Scientist: The target is a DUF1934 domain-containing protein from Bacillota, possibly just one domain of it: MAEHVQITVRSTSRFGGQEDQLIFRGTGTLEKLPEGWHLRYEAANEADGSAIVSDVKLETATHRAVVINEADSGGYGLLLDPKTPTATRIDGGDGGSLTLNVVTQEVAWQLSRQGHGFITLAYTLLIGTQPLSVLRVELTLTKEENRT

The starting antibody Fv, numbered sequentially along each chain, is: VH: EVQLQESGPSLVKPSQTLSLTCSVTGDVSDEDAWSWIRKFPGNKLEYMGYIDHEGETRYHPSLKSRISITRDTSKNQYYLQLNSVTTEDTATYYCASYKLDVWGAGTTVTVSS VL: DIVLTQSPATLSVTPGDSVSLSCRASQSIYLLLHWYQQKSHESPRLLIKYTAELMSGIPSRFSGSGSGTDFTLSINSVETEDFGMYFCQQSYRFPLTFGGGTKLEIK

The two are predicted to dock like this:
Amino acid sequence: MAEHVQITVRSTSRFGGQEDQLIFRGTGTLEKLPEGWHLRYEAANEADGSAIVSDVKLETATHRAVVINEADSGGYGLLLDPKTPTATRIDGGDGGSLTLNVVTQEVAWQLSRQGHGFITLAYTLLIGTQPLSVLRVELTLTKEENRT
Amino acid sequence: EVQLQESGPSLVKPSQTLSLTCSVTGDVSDEDAWSWIRKFPGNKLEYMGYIDHEGETRYHPSLKSRISITRDTSKNQYYLQLNSVTTEDTATYYCASYKLDVWGAGTTVTVSS
Amino acid sequence: DIVLTQSPATLSVTPGDSVSLSCRASQSIYLLLHWYQQKSHESPRLLIKYTAELMSGIPSRFSGSGSGTDFTLSINSVETEDFGMYFCQQSYRFPLTFGGGTKLEIK
Repeated sequence: MAEHVQITVRSTSRFGGQEDQLIFRGTGTLEKLPEGWHLRYEAANEADGSAIVSDVKLETATHRAVVINEADSGGYGLLLDPKTPTATRIDGGDGGSLTLNVVTQEVAWQLSRQGHGFITLAYTLLIGTQPLSVLRVELTLTKEENRT
Repeated sequence: EVQLQESGPSLVKPSQTLSLTCSVTGDVSDEDAWSWIRKFPGNKLEYMGYIDHEGETRYHPSLKSRISITRDTSKNQYYLQLNSVTTEDTATYYCASYKLDVWGAGTTVTVSS
Repeated sequence: DIVLTQSPATLSVTPGDSVSLSCRASQSIYLLLHWYQQKSHESPRLLIKYTAELMSGIPSRFSGSGSGTDFTLSINSVETEDFGMYFCQQSYRFPLTFGGGTKLEIK
């Protein structure tokens, strides 16, 4: 059974020497599944109103995450595994493709079936061996009140 | 470490109810969930649904009016019922873990007059 | 429902050949694509999870790649034990769906 939640997403990213922090607020559903947890949410950037739709699937046995970020111009999926680098491929429109390596520093969560808790995801995206972006994503969940 | 075995009749007449049992043995967790899948002639696989550790079920939308998955946790047995069968329900039926990483051997059911 | 289309339907090869099996999804399923092998008179066996993660005990000649809608299972230097059916399966949206399969057979 899924629980309706309010969510705040604080994303800190460093690209080159520049660090940006983005805050998204929105709602979603949190569900406990046999393999772990599934959060699906829609949230808007506080600064400019741009929206994201995301899935975060947490695997209890392996302590890792699958993250899907949907976007109008396409989206991407990541496997965040603290024990080994993973990779994701982003296809270009004209037949080019880009492979990003993913090195995961942290996957952590504390969640309840009542719809409260937090998720922390920390990882680095690389092209080959060159760091492209370092990210820390912190999600805070609270049970959505007034939902009947 | 976990073994699954399907059992039930191999022949069912049209309009009858197909009833199968999945027996699970080995290192079974109380949080495990179990699925039913069928393979039609011609090698088409269809995910039918699952039952979780709390007894809650989720079914393929096209089967929802005819399917029931139940359990007896004291026996580690999981049951499939499919009502009002037709020849199009002829298939090999498998039970499997929720993650689909452990499968039973399968049982072939023919629906024929 | 998300439709997975596998091609070719049959692939005839000699042991030692290297092959690629294709799976296409009707919509993006990101990395949530898995591969199974089913030999004659056996149940399906999970080979690859999340596009490219090789399961424990699966020979390293198997590999997976792809993203979005286009996915490939590769077998480098096919061995006689590899002949059988191969299915892809998506776990992005319920109901879970399978491809129609590729039969890998000896030439």

Colleague: All structures and binding outcomes here come from computation, not measurement.

Scientist: The first trial pairs VH Y98F in CDR-H3 with VL L31V in CDR-L1. What happens?

Colleague: Predicted affinity decreases sharply. In the starting design, VH Y98 rests against the target's P34 and E35, and VL L31 against its G77 and L79. The edits remove a hydroxyl and shorten a hydrophobic side chain, but the variant cannot be placed reliably, so it is unclear which matters. The start remains the working design.

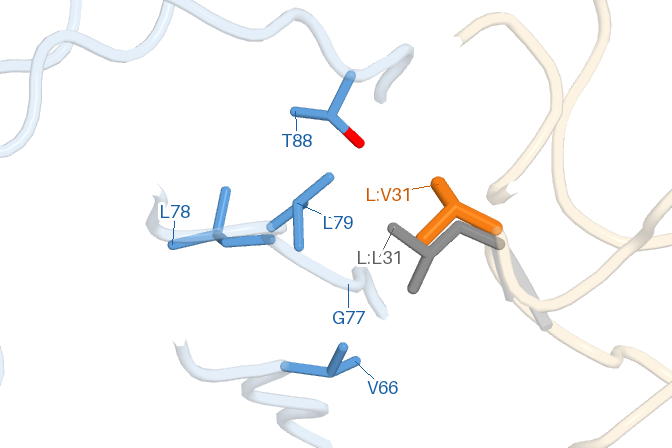
VL L31V near target V66, G77, L78 and L79, with the old side chain gray, the new one orange and target residues blue. Dashes in these pictures mark polar contacts in a single prediction; the text follows the consensus of the predictions, so the two can differ.

Scientist: What about VH D30S and E31R in CDR-H1, with VL L31P and, in CDR-L2, T51I?

Colleague: That ranks lower and is dropped. VL P31 touches target V66 instead of G77 and L79, while neighbouring VL Y30 gains target G77 but loses I68, G75 and Y76. Proline may reshape the loop, at a cost that new VH contacts with target P34 and E35 do not cover. The other edited residues make no lasting contact.

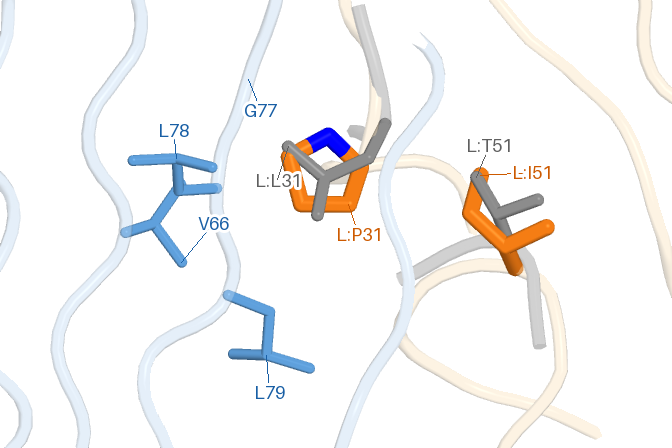
VL L31P and T51I, with target V66, G77, L78 and L79.

Scientist: Next is VL K49N in the framework, with VL Y50H in CDR-L2.

Colleague: Predicted binding is much weaker. VL Y50 hydrogen-bonds to target E59 and lies against E59, V66 and L79, whereas the smaller histidine keeps only V66. VL position 49 merely grazes the target either way, so losing the tyrosine is the likelier cause.

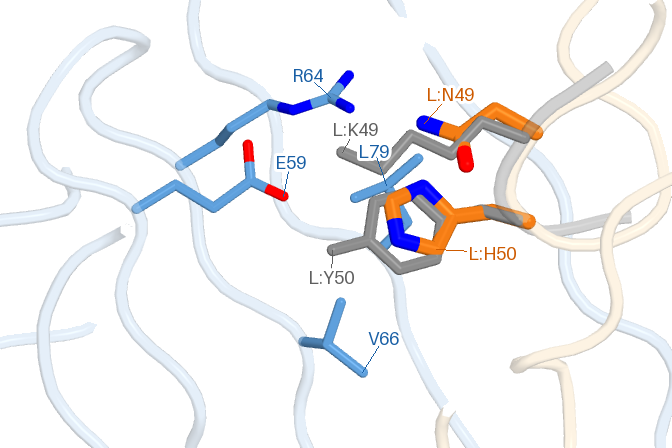
VL Y50H and K49N, with target E59, R64, V66 and L79.

Scientist: And VH E56L in CDR-H2, with VL Y92K in CDR-L3?

Colleague: The pair is far inferior by the score, with no dependable model of the complex. VH E56 only brushes target M1, but VL Y92 covers target I68 and hydrogen-bonds to E70. Lysine might suit that glutamate, yet it would also bring positive charge near the target's R40 and K57.

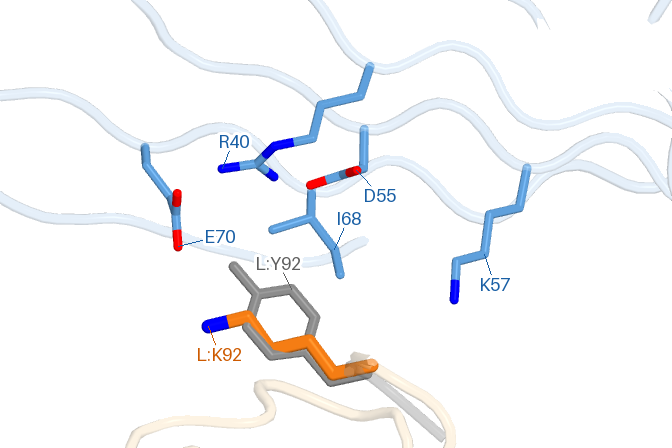
VL Y92K, with target R40, D55, K57, I68 and E70.

Scientist: Suppose we take VH A33V in CDR-H1, with VL Y30S and Y92T.

Colleague: This ranks far lower, and its binding position is uncertain. VH A33 sits against target P34, VL Y30 spans target I68, G75 and Y76, and VL Y92 shares I68. Replacing both rings with small polar groups probably leaves that isoleucine poorly covered.

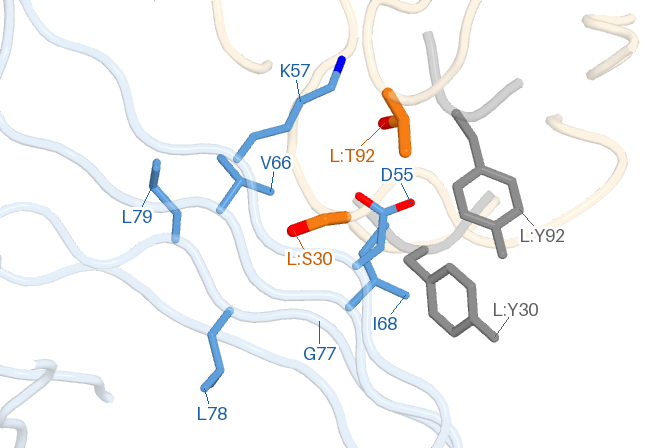
VL Y30S and Y92T, with target residues including K57, V66, I68 and G77.

Scientist: How do VH A33Y and E56D fare with VL L32F, in CDR-L1, and Y92K?

Colleague: They are predicted to diminish binding greatly. Large rings replace VH A33 at target P34 and VL L32 at target I68, and the hydrogen bond from VL Y92 to target E70 is again given up. Crowding is plausible, but no trustworthy structure emerges to show it.

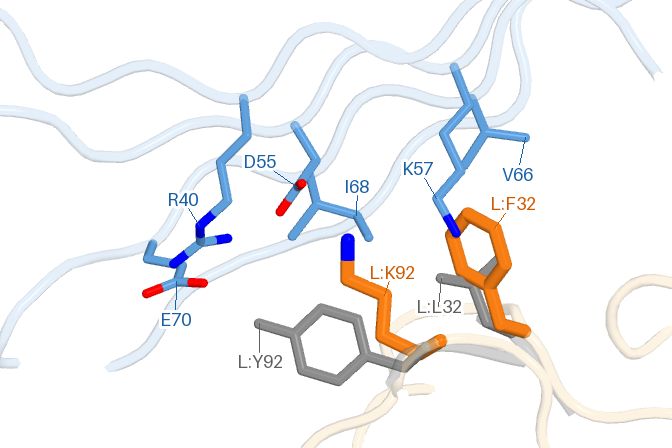
VL Y92K and L32F, with the variant laid onto the earlier design's pose beside target K57, V66, I68 and E70.

Scientist: Now a trial entirely in VL: L31V, L32Q, Y50L and, also in CDR-L2, E53R.

Colleague: Predicted affinity falls steeply, and the model settles on no clear arrangement. VL E53 forms a salt bridge with target R64, which arginine would be expected to repel. Leucine cannot supply the hydrogen bond from VL Y50 to target E59, and the other edits shrink or add polarity to the side chains facing target L79 and I68. Any of these could contribute.

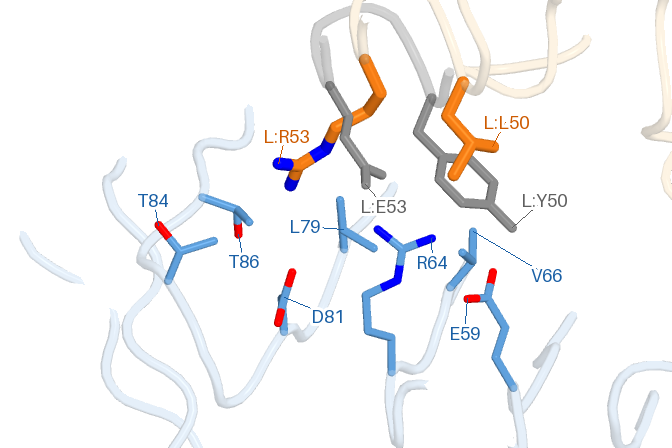
VL Y50L and E53R, with target residues including E59, R64, V66 and L79.

Scientist: What comes of VH A33L with VL Y30Q?

Colleague: Predicted binding is far weaker, and the antibody sits differently on the target. VH L33 lacks the alanine's contact with target P34. VL Q30 keeps target Y76 and reaches I90, but leaves I68 and G75. Perhaps the original orientation depends on the small alanine, the broad tyrosine or both. The working design is still the start.

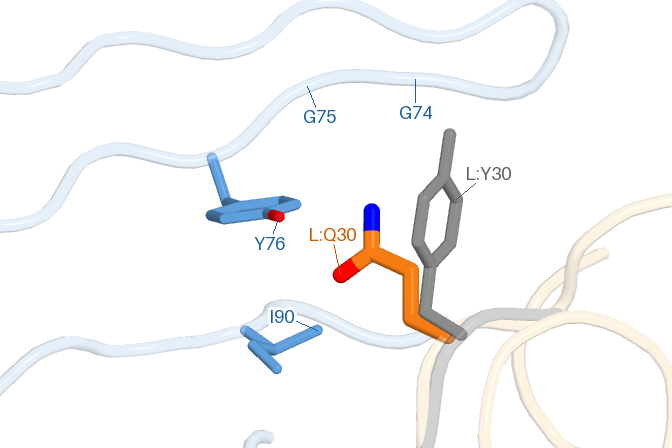
VL Y30Q, with the old binder laid onto the new pose beside target G74, G75, Y76 and I90.

Scientist: Then VH H53D in CDR-H2, with VL I29V and L31F in CDR-L1?

Colleague: Predicted affinity increases, and this becomes the working design. VH D53 forms a salt bridge with target R113, which the histidine hardly reached. VL F31 keeps target G77 and L79 and adds V66 and L78. Glycine has no side chain, so it plausibly leaves room for a flat ring among those hydrophobic strand residues. VL position 29 stays out of contact. Both gains make chemical sense, though their shares cannot be separated.

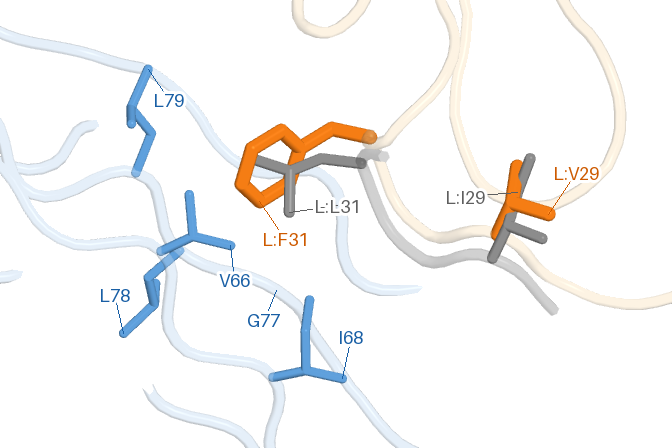
VL L31F and I29V, with target V66, I68, G77, L78 and L79.

Scientist: On that background, what about VH E54D and E56D in CDR-H2, VH K99N in CDR-H3, and VL T51A?

Colleague: The set ranks higher, and all four edits carry forward. VH D56 now lies against target M1, and VL Y30 gains a hydrogen bond and packing with target E70. However, the shorter VH D54 loses the salt bridge to target R113 in this model, and VH N99 only skims target E35, where the lysine made firmer contact. VL position 51 remains away from the target. With gains and losses mixed, the contacts do not fully explain the result.

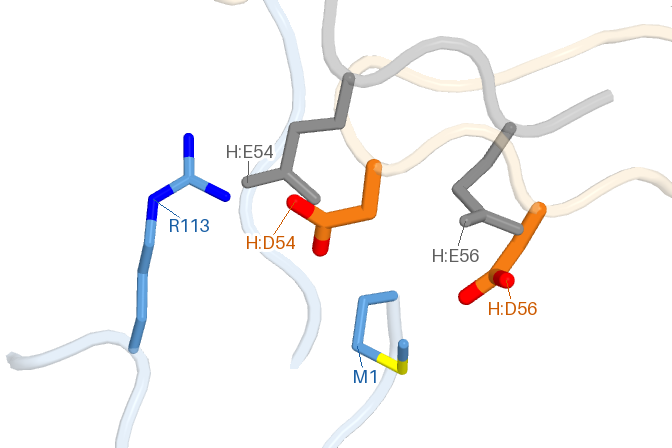
VH E54D and E56D, with target M1 and R113.

Scientist: Take VH D53G with VL L32A, Y92F and, also in CDR-L3, R93H.

Colleague: By the score it is greatly inferior, and its placement is unreliable. In the working design, VH D53 pairs with target R113, and VL R93 pairs with target D55 and E70 despite lying near R40. Glycine and a mostly neutral histidine would forfeit those salt bridges. Phenylalanine at VL 92 cannot hydrogen-bond to target E70, and alanine at VL 32 offers I68 less surface. The losses probably add up, and we keep none of these edits.

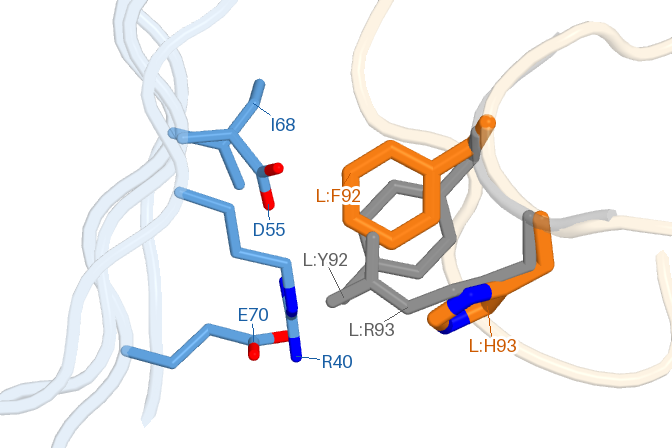
VL R93H and Y92F, with the variant laid onto the earlier design's pose beside target R40, D55, I68 and E70.

Scientist: What do VH S29N, in CDR-H1, and VL Y92L do?

Colleague: They are predicted to boost binding, and both join the working design. VL L92 trades the hydrogen bond with target E70 for hydrophobic contact with I68, and VL L32 gains target V66. That bond may be dispensable because VL Y30 and R93 also engage the glutamate. VH position 29 has no stable contact before or after, so the leucine is the likelier contributor, though it is not tested alone.

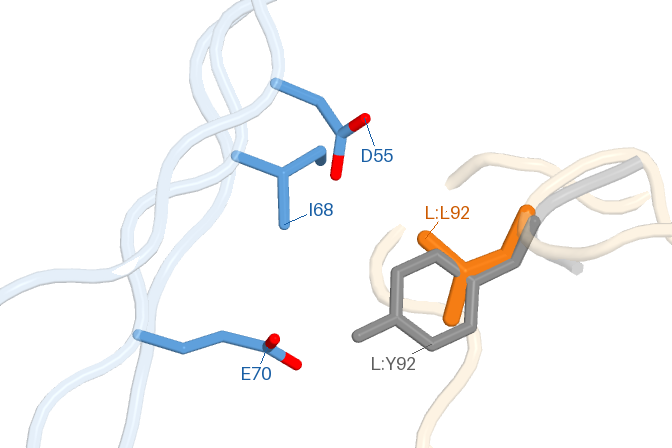
VL Y92L, with target D55, I68 and E70.

Scientist: How about VH D52R in CDR-H2, with VL Y30W, F31N and, in CDR-L3, S91D?

Colleague: Predicted affinity drops a long way, and no convincing complex forms. VH D52 hydrogen-bonds to the backbone of target M1, though it sits near the like-charged target E31, and VL S91 makes a backbone hydrogen bond to target K57. The new charges look complementary on paper. But tryptophan removes the VL Y30 hydroxyl serving target E70, and asparagine replaces the ring spanning target V66 and G77 to L79, which could outweigh any benefit.

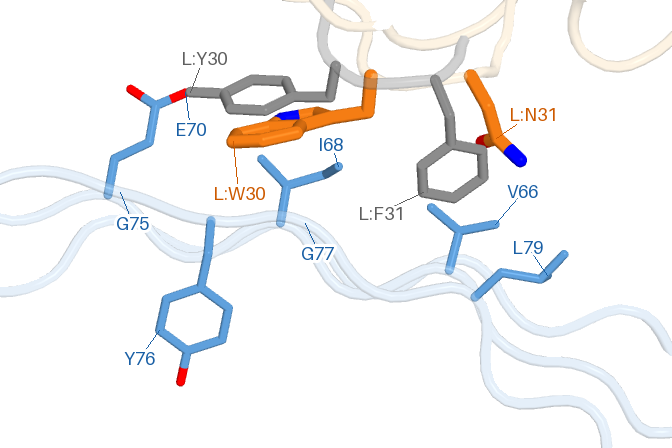
VL Y30W and F31N, with target residues including V66, I68, E70, G77 and L79.

Scientist: And VH D30T and Y98D, with VL L32Y and L92I?

Colleague: That ranks much lower, with its geometry unresolved. VH D30 has no regular target partner, but VH Y98 covers target L33, P34 and E35, where aspartate would remove the ring and put negative charge near a glutamate. VL L32 and L92 both meet target I68, and a bulkier or differently branched side chain may fit poorly.

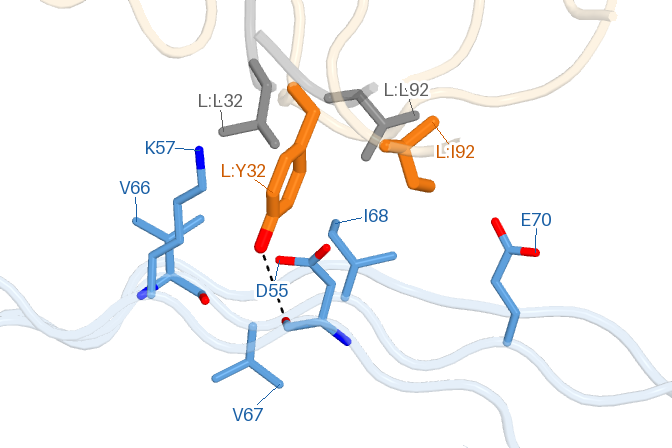
VL L32Y and L92I, with target residues including K57, V66, I68 and E70.

Scientist: What about VH Y98G with VL F31H, K49M and L92Q?

Colleague: Predicted binding is very much weaker, and the docking is too doubtful to read. Methionine would remove the VL K49 charge near target R64. Yet glycine strips the ring from target L33, P34 and E35, while histidine and glutamine bring polar groups to the surfaces around target L79 and I68. Lost hydrophobic packing is a reasonable guess.

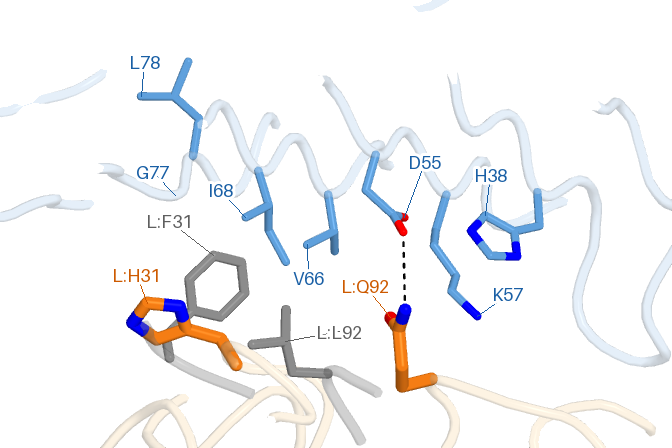
VL F31H and L92Q, with target residues including V66, I68, G77 and L78.

Scientist: Which design comes out best overall?

Colleague: The working design from trial twelve, which ranks far higher than the start and has a confidently predicted interface. It carries VH S29N, H53D, E54D, E56D and K99N, plus VL I29V, L31F, T51A and Y92L.

Its sequence is: VH: EVQLQESGPSLVKPSQTLSLTCSVTGDVNDEDAWSWIRKFPGNKLEYMGYIDDDGDTRYHPSLKSRISITRDTSKNQYYLQLNSVTTEDTATYYCASYNLDVWGAGTTVTVSS VL: DIVLTQSPATLSVTPGDSVSLSCRASQSVYFLLHWYQQKSHESPRLLIKYAAELMSGIPSRFSGSGSGTDFTLSINSVETEDFGMYFCQQSLRFPLTFGGGTKLEIK

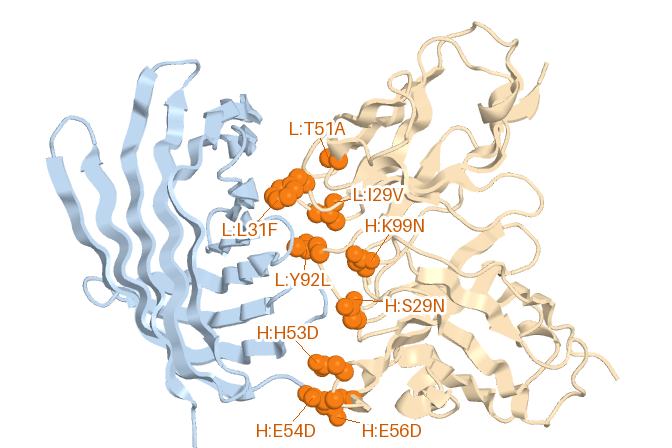
The whole final complex, with the target pale blue, the binder pale orange and side chains that differ from the start as orange spheres.

Scientist: So what does this target want from a binder?

Colleague: The predictions favor hydrophobic cover over the target's strands at V66, I68 and G77 to L79, supplied by phenylalanine at VL 31, leucines at VL 32 and 92, and tyrosines at VL 30 and 50. Those tyrosines also hydrogen-bond to target E70 and E59, respectively. Around the edge, VL E53 complements target R64, and VL R93 complements target D55 and E70.

At the target's loops, they favor a small VH A33 and an aromatic VH Y98 against P34, and an acidic CDR-H2. In the final model, VH D53 and D54 both pair with target R113, while VH D52 and D56 hydrogen-bond to the backbone of target M1.

Since edits always come in groups, the warnings are inferences. The predictions disfavor small or polar replacements over the hydrophobic patch, extra bulk at VH 33 or VL 32, loss of the contacting tyrosines at VL 30, VL 50 and VH 98, and removing or reversing the charges that form salt bridges.